Antibody substitutions against a DUF433 domain-containing protein

The target is a DUF433 domain-containing protein from unclassified Acidobacteriota, possibly a single domain of it: MSQATTTVPLSTDEAGVLRVAGTRVSLDSVIYAFLEGATPEEIAQAFPTLDLAAIYSVLGYYLQNRAEVEQYLEQRKVEREELRKEIESRFNPQGLRERLLARKNI

The starting antibody Fv, numbered sequentially along its heavy and light chains, is: VH: EVQLVQSGAEVKKPGESLRISCKGSGYNLIFYPIEWVRQMPGKGLEWMGDILLVNSATNYSPSFQGHVTISADKSISTAYLQWSSLKASDTAMYYCARRDGKSRSANAYWGQGTLVTVSS VL: DIVMTQTPLSLPVTPGEPASISCKSSQSLFYSDYGKYALTWYLQKPGQSPQLLIYWASKRASGVPDRFSGSGSGTDFTLKISRVEAEDVGVYYCQNNRTLNRTFGQGTKLEIK

Structure prediction before any mutation:
């Protein structure tokens, strides 16, 4: 389901991550849940701050623009891998807690 | 390669309208904001606002909200900065900039600048 | 919104000597999602567009010589140049990237004396 005048409900947060419909839910989370077989309705249950219209809009946009969205997701994957390596290289007990707290919402 | 190419220098009179442009090329253009930065003659950099090309979502600095309009045409990968009525104090260099995927928070790509001169 | 204050505003340096530029923010720039400080440094060489030097307070951008280093935490950040070269002349800016209003410091003009 889509509306001819509906724009995709995405914004960038402070760190440049695409978030959905003014929530803290990332585009990544919605798309990966969909690719793992979740229906839009199941995604709405998993992310209760999102309404179903926003989820359908994002998935509709993804299905029409797969290459561009997947390129973005690949860059995000690279970023996550670099963060993981950075945390592993900081095996210092005094600083480890601070670095691990940074991973909560990626 | 990501590039940002801005429109040419402008000489205008107070009260005239103006729209300058920033055309992007390269990867992921519509998913990374295009940002506008002002530099008045002999002064520092001032962040003005940004636009996400995929849906034209904008953020403005409080200092510039209501004074300029940021817009985009996604089909030609172009962001715009627009004044409805220029003032002499709008005389400045205007840069566009874009974040990259590695830094995410920092502008790795900068346009060449557009000099706007507003004088009677 | 976050005010960024740089010191000094003018920095004459003899070639080969170190240089240090301070940037202080009115609020913490800690971004808990990343465990890092959202502080960026740029160099604007005379007549050029700004160029990225340091992001996340301490990470060098691609192609930036290792004589440039960034450090700091909380509200206090420092850019260091271990041995200043003639090509380092220009204005250095810090930028807050912690908030949607991405404010700059006033700039520090580095000159060869």
């Amino acid at each position: 389901m889509s509306q001819a005048t509906t724009t995709v409900p995405l914004s960038t947060d402070e760190a440049g991550v695409l978030r959905v419909a003014g929530t803290r839910v990332s585009l990544d989370s919605v798309i990966y849940a969909f690719l793992e077989g979740a229906t839009p309705e199941e995604i709405a249950q998993a992310f209760p701050t999102l309404d179903l219209a926003a989820i359908y809009s994002v998935l509709g946009y993804y299905l029409q623009n797969r290459a561009e969205v997947e390129q973005y997701l690949e860059q995000r994957k690279v970023e996550r891998e670099e963060l993981r390596k950075e945390i592993e290289s900081r095996f210092n007990p005094q600083g480890l807690r601070e670095r691990l707290l940074a991973r909560k919402n990626i | 390669e990501v590039q940002l190419v801005q429109s040419g220098a402008e000489v205008k009179k107070p009260g005239e309208s103006l729209r300058i442009s920033c055309k992007g090329s390269g990867y992921n253009l519509i998913f990374y904001p295009i940002e506008w930065v002002r530099q008045m003659p002999g002064k520092g950099l001032e962040w003005m606002g940004d636009i996400l090309l995929v849906n034209s979502a904008t953020n403005y600095s409080p200092s510039f909200q209501g004074h300029v309009t940021i817009s985009a045409d996604k089909s030609i990968s172009t962001a715009y900065l627009q004044w409805s009525s220029l003032k002499a104090s709008d005389t400045a260099m205007y840069y566009c900039a874009r974040r990259d995927g590695k830094s995410r928070s920092a502008n790795a790509y900068w346009g060449q600048g557009t000099l706007v001169t507003v004088s009677s | 919104d976050i005010v960024m204050t740089q010191t000094p505003l003018s920095l004459p340096v003899t070639p080969g000597e170190p240089a240090s530029i301070s940037c202080k923010s009115s609020q913490s720039l800690f971004y808990s999602d990343y465990g890092k400080y959202a502080l960026t440094w740029y160099l604007q060489k005379p007549g050029q567009s700004p160029q990225l030097l340091i992001y996340w307070a301490s990470k060098r951008a691609s192609g930036v010589p290792d004589r440039f280093s960034g450090s700091g935490s909380g509200t206090d950040f420092t850019l260091k140049i271990s041995r200043v070269e003639a090509e380092d002349v220009g204005v250095y800016y810090c930028q807050n990237n912690r908030t949607l209003n991405r404010t700059f410091g006033q700039g520090t003009k580095l000159e060869i004396k």

All structures and binding effects here are computational estimates that only experiments could confirm.

Problem 1. Heavy P33 rests on target T12. Heavy R104 hydrogen-bonds to the backbone of target G16 and forms a salt bridge with E79, close to the like-charged R76. What follows from heavy P33Y with heavy R104T?

Solution. A large loss is predicted, so the starting design stays. The mutant cannot be placed reliably on the target. Threonine is uncharged and probably too short to span arginine's partners, while tyrosine may crowd target T12. Either could be responsible.

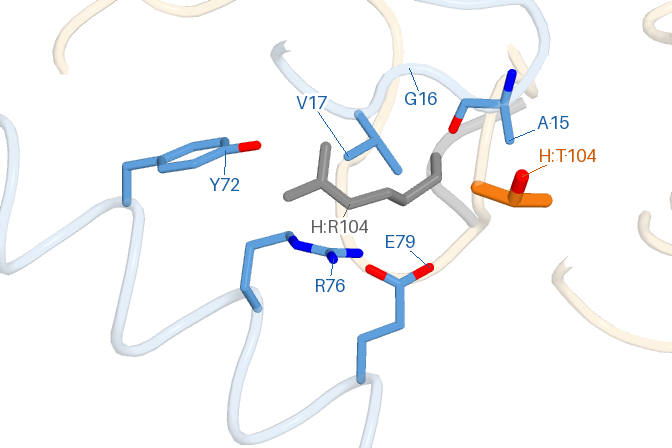
Heavy R104T is laid onto the starting pose near target G16, R76 and E79, with the old side chain gray, the new one orange and target residues blue. Each close-up shows one of several predicted models, with close polar atoms joined by dashes; a bond that most other predictions lack is treated as absent in the text.

Problem 2. Heavy N28 lies against target Q71, on a helix, and light N97 grazes target E14. How does heavy N28Y with light N97H fare?

Solution. The pair is predicted to impair binding and is dropped. Its position on the target is uncertain. Both substitutions introduce rings that may fit poorly, but their effects cannot be separated.

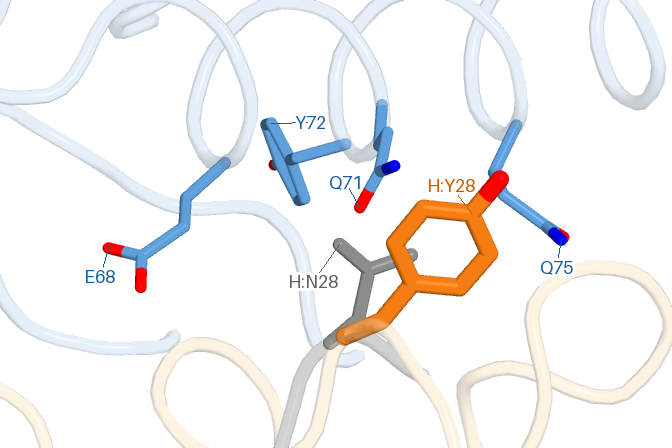
Heavy N28Y is shown with target E68, Q71, Y72 and Q75.

Problem 3. Heavy F31 sits among target L18, Y61, E68, V69 and Y72, while heavy N28 meets target Q71. What do heavy N28L and heavy F31R do together?

Solution. They give a predicted loss and are not kept. No dependable structure emerges, but burying arginine's charge in a largely hydrophobic patch is a plausible cost. The leucine's own effect remains unknown.

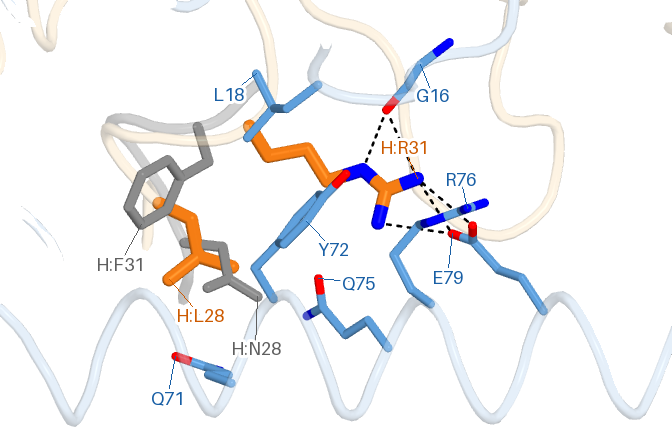
Heavy F31R and N28L appear with target L18, Q71, Y72 and Q75.

Problem 4. Light D33 forms a salt bridge with target R24, and light R98 forms one with target E14. What happens with light D33R and light R98L?

Solution. This mutant is predicted to impair binding severely and is discarded. Its contacts are unresolved. The likely explanation is electrostatic: one substitution puts a positive charge near target R24, and the other takes a positive partner from target E14.

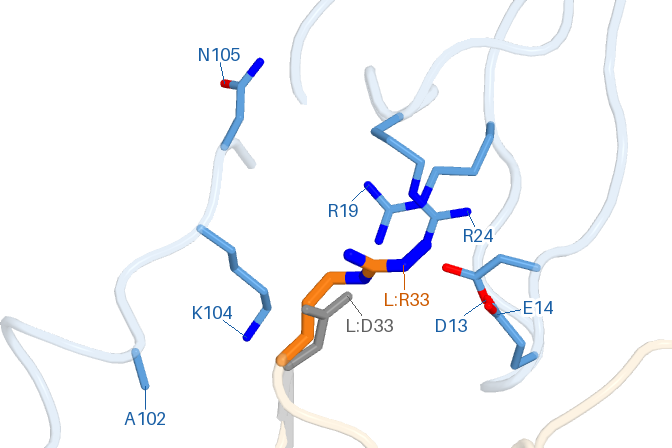
Light D33R is drawn with target D13, E14, R19 and R24.

Problem 5. Light Y34 leans on target A15, and light T99 only brushes target E14, in the same loop. How do light Y34F and light T99I affect the design?

Solution. The predicted loss is large, and neither is retained. The complex cannot be modelled with confidence. Each substitution removes a hydroxyl, which may matter for hydration or loop shape, but the old contacts do not explain so large an effect.

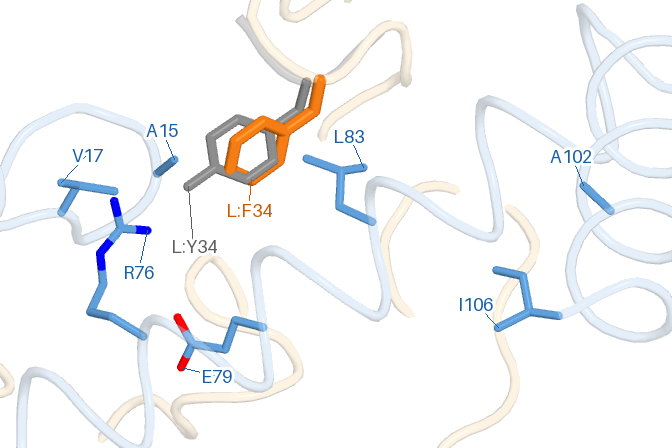
Light Y34F is shown near target A15, L83 and I106.

Problem 6. Heavy R104 links the backbone of target G16 with the side chain of target E79. What is the effect of heavy R104K alone?

Solution. Lysine is predicted to impair binding, so arginine stays. No trustworthy placement is found. Since the charge is unchanged, shape probably matters: arginine's flat guanidinium group offers more packing surface and more hydrogen-bond donors than lysine's amine.

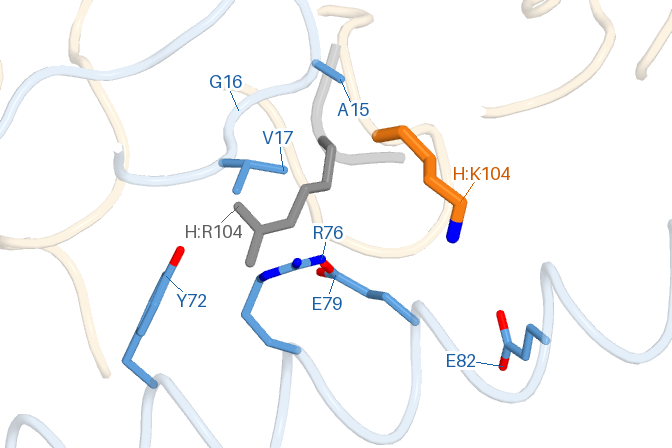
Heavy R104K appears among target G16, R76 and E79.

Problem 7. Heavy F31 occupies the patch around target L18 and Y72, and heavy L52 covers target L10, S11 and L18. What comes of heavy F31L with heavy L52Y?

Solution. The result is a large predicted loss, and the pair is set aside. The mutant's arrangement is unclear. Leucine may underfill the aromatic site, tyrosine may be too bulky against the target's strands, or both.

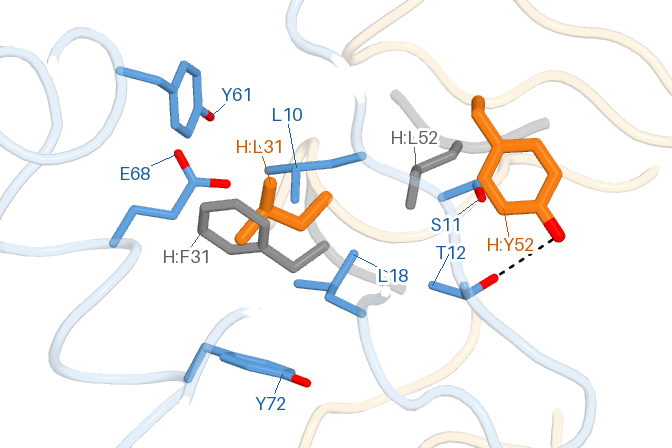
Heavy F31L and L52Y are drawn with target L10, S11, L18, Y61 and Y72.

Problem 8. Heavy F31 contacts target L18, V69 and nearby residues, while light Y34 contacts target A15. How does heavy F31Y with light Y34R compare?

Solution. Together they are predicted to impair binding greatly, leaving the starting design in place. Without a reliable structure, the cause is tentative. The added hydroxyl may lack room or a partner, and arginine may suit target A15 less well than a ring does.

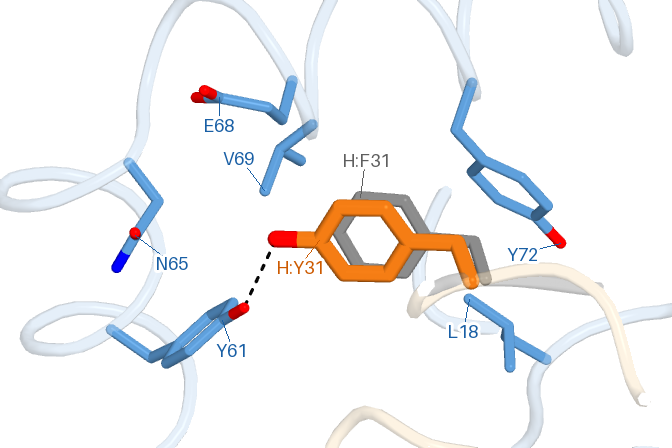
Heavy F31Y is shown with target L18, Y61, E68, V69 and Y72.

Problem 9. Light D33 pairs with target R24, and light L100 rests against target E14. What do light D33M and light L100I bring?

Solution. They bring a predicted loss and are not adopted. The new contacts are unknown. Methionine cannot form the salt bridge, and isoleucine branches closer to the backbone than leucine, so lost attraction or altered packing could be at work.

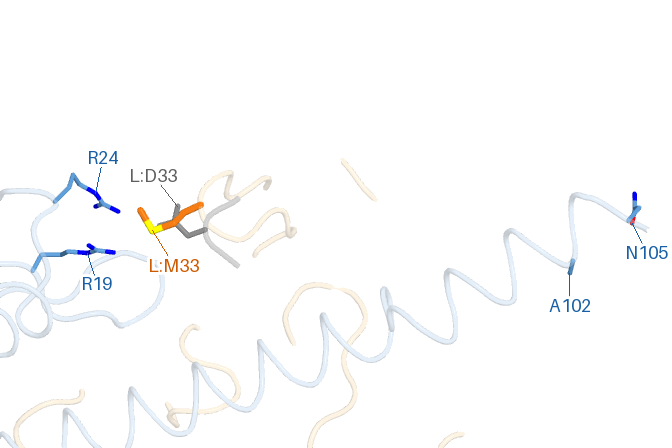
Light D33M appears near target R19 and R24.

Problem 10. Heavy N28 touches target Q71, and heavy V54 touches target V8 and Y61. What happens with heavy N28L and heavy V54L?

Solution. This mutant is predicted to improve binding and becomes the best design so far. Heavy L28 spreads across target Q71, Y72 and Q75, and heavy L54 adds target L10 to its contacts. Meanwhile, heavy L52 leaves target L10 and S11, and light Y31 loses its hydrogen bond to target D13. Broader nonpolar packing probably outweighs these losses, though neither leucine can take sole credit. Heavy N28L also appeared in Problem 3, which suggests that heavy F31R caused that loss.

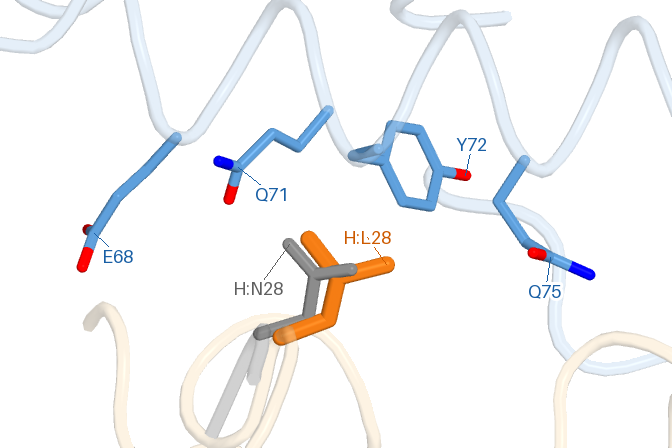
Heavy N28L is drawn beside target Q71, Y72 and Q75.

Problem 11. In the best design so far, heavy S105 skims target E14 and A15, and light G35 has no consistent target contact. What follows from heavy S105T with light G35E?

Solution. A large gain is predicted, and both substitutions are carried forward. Heavy T105 settles against target A15. Light E35 reaches a target helix, lying on I87 and forming a salt bridge with R90, while heavy Y27 loosens from target Q71. The new charge pair and threonine's extra methyl group could both contribute.

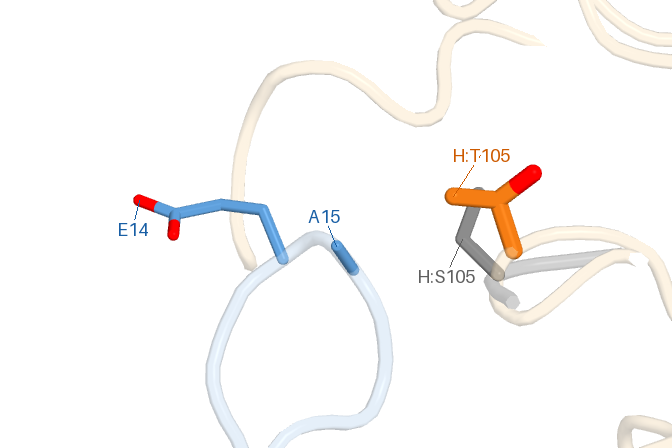
Heavy S105T is shown with target E14 and A15.

Problem 12. Heavy F31 now contacts target L18, E68, V69 and Y72. Heavy R104 hydrogen-bonds to the backbone of target A15 and G16 and pairs with E79. How does heavy F31M with heavy R104Y fare?

Solution. The mutant shows a large predicted loss and is dropped. Heavy M31 keeps target L18, V69 and Y72 but gives up E68, which heavy I30 now touches. Heavy Y104 lies against target E79 and hydrogen-bonds to its backbone, without the salt bridge or the bonds to A15 and G16. Those missing interactions may matter, as may replacing a rigid ring with flexible methionine.

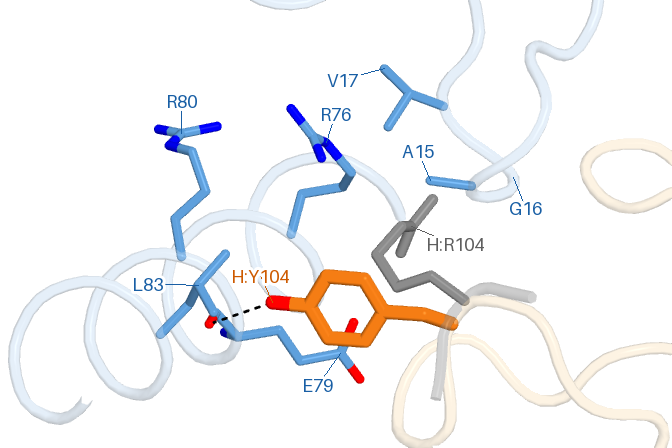
Heavy R104Y appears with target A15, G16, R76 and E79.

Problem 13. Heavy Y27 makes only glancing contact with target Q71 and Q75, and heavy R104 still joins target A15, G16 and E79. What results from heavy Y27S with heavy R104W?

Solution. Predicted binding is essentially unchanged, so the best design so far stands. Heavy S27 hydrogen-bonds to target Q71, and heavy W104 lies across target E79 and L83. Heavy Y32 also meets target Y72, and heavy K102 meets target E79. These contacts, perhaps with relief of repulsion from target R76, may offset arginine's lost bonds. Arginine is therefore replaceable in at least this combination.

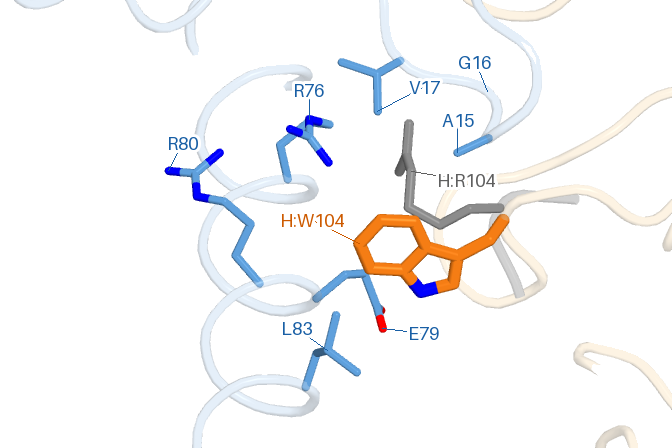
Heavy R104W is drawn with target R76, E79 and L83.

Problem 14. Heavy Y27 sits at the fringe of target Q71 and Q75. What does heavy Y27F do alone?

Solution. It is predicted to impair binding, and tyrosine stays. Heavy F27 rests on target Q71, and light E35 gains contact with target R103, so the contacts do not explain the loss. A hydroxyl, which tyrosine and serine share, may suit this polar edge.

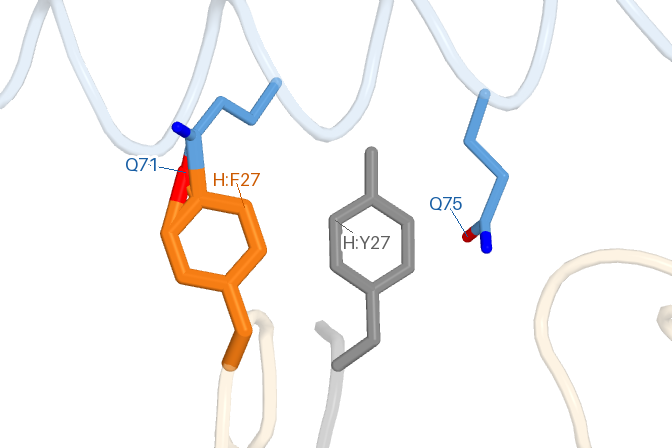
Heavy Y27F is shown beside target Q71 and Q75.

Problem 15. Light K36 forms a salt bridge with target E86, on a helix. What is the effect of light K36R?

Solution. The substitution yields a predicted gain and is kept. Light R36 preserves the salt bridge, heavy Y27 returns to target Q71, and light E35 gains a backbone hydrogen bond with target R90. Arginine's reach and hydrogen-bonding geometry may hold target E86 more favorably and steady the neighboring loop.

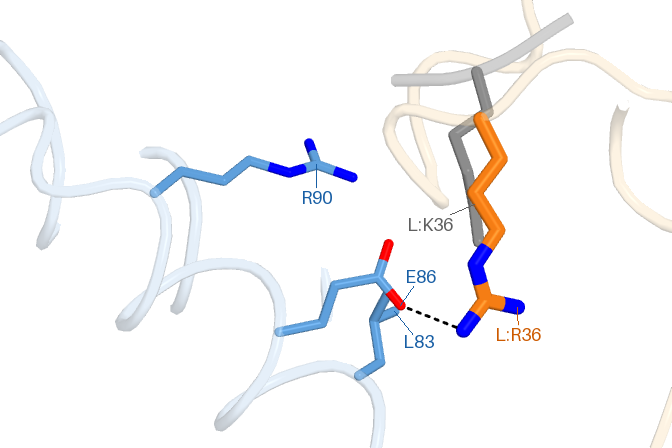
Light K36R appears with target L83, E86 and R90.

The best design overall carries heavy N28L, V54L and S105T with light G35E and K36R. It has a confidently modelled interface and a large predicted gain over the start. Its sequence is: VH: EVQLVQSGAEVKKPGESLRISCKGSGYLLIFYPIEWVRQMPGKGLEWMGDILLLNSATNYSPSFQGHVTISADKSISTAYLQWSSLKASDTAMYYCARRDGKSRTANAYWGQGTLVTVSS VL: DIVMTQTPLSLPVTPGEPASISCKSSQSLFYSDYERYALTWYLQKPGQSPQLLIYWASKRASGVPDRFSGSGSGTDFTLKISRVEAEDVGVYYCQNNRTLNRTFGQGTKLEIK

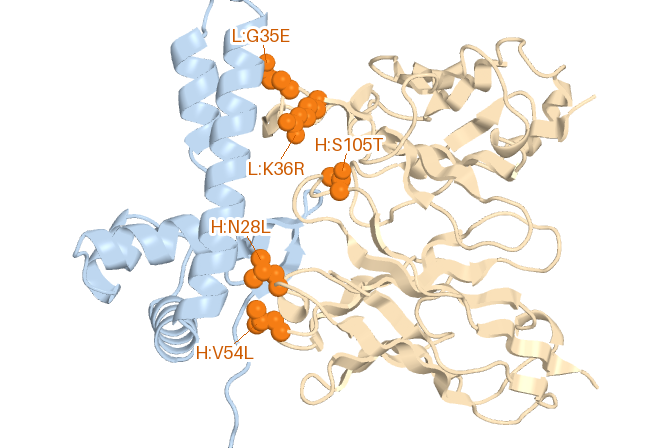
The final complex shows the target in pale blue, the binder in pale orange and the side chains that differ from the start as orange spheres.

The predictions favor nonpolar coverage of the target's strands and adjacent helices. Phenylalanine at heavy 31 sits on target L18, V69 and Y72, and every mutant replacing it fares worse, though each has a second substitution. Leucines at heavy 28 and 54 cover target Q71, Y72 and Q75, and V8, L10 and Y61, respectively. Heavy L52 meets target L18, while heavy N55 hydrogen-bonds to the backbone of target V8 and L10. Around target A15, the favored design has heavy T105 and light Y31 and Y34.

The predictions also favor complementary charges along the target's helices. Arginine is preferred to lysine at heavy 104, facing target E79 and the A15 and G16 backbone, and at light 36, facing target E86. Glutamate at light 35 ends up pairing with target R90, R99 and R103.

The predictions argue against phenylalanine at heavy 27 and lysine at heavy 104. Less certainly, because the evidence comes from paired substitutions, they discourage placing charge in the hydrophobic patch, enlarging heavy 33 or 52, and replacing light D33, Y34 or R98.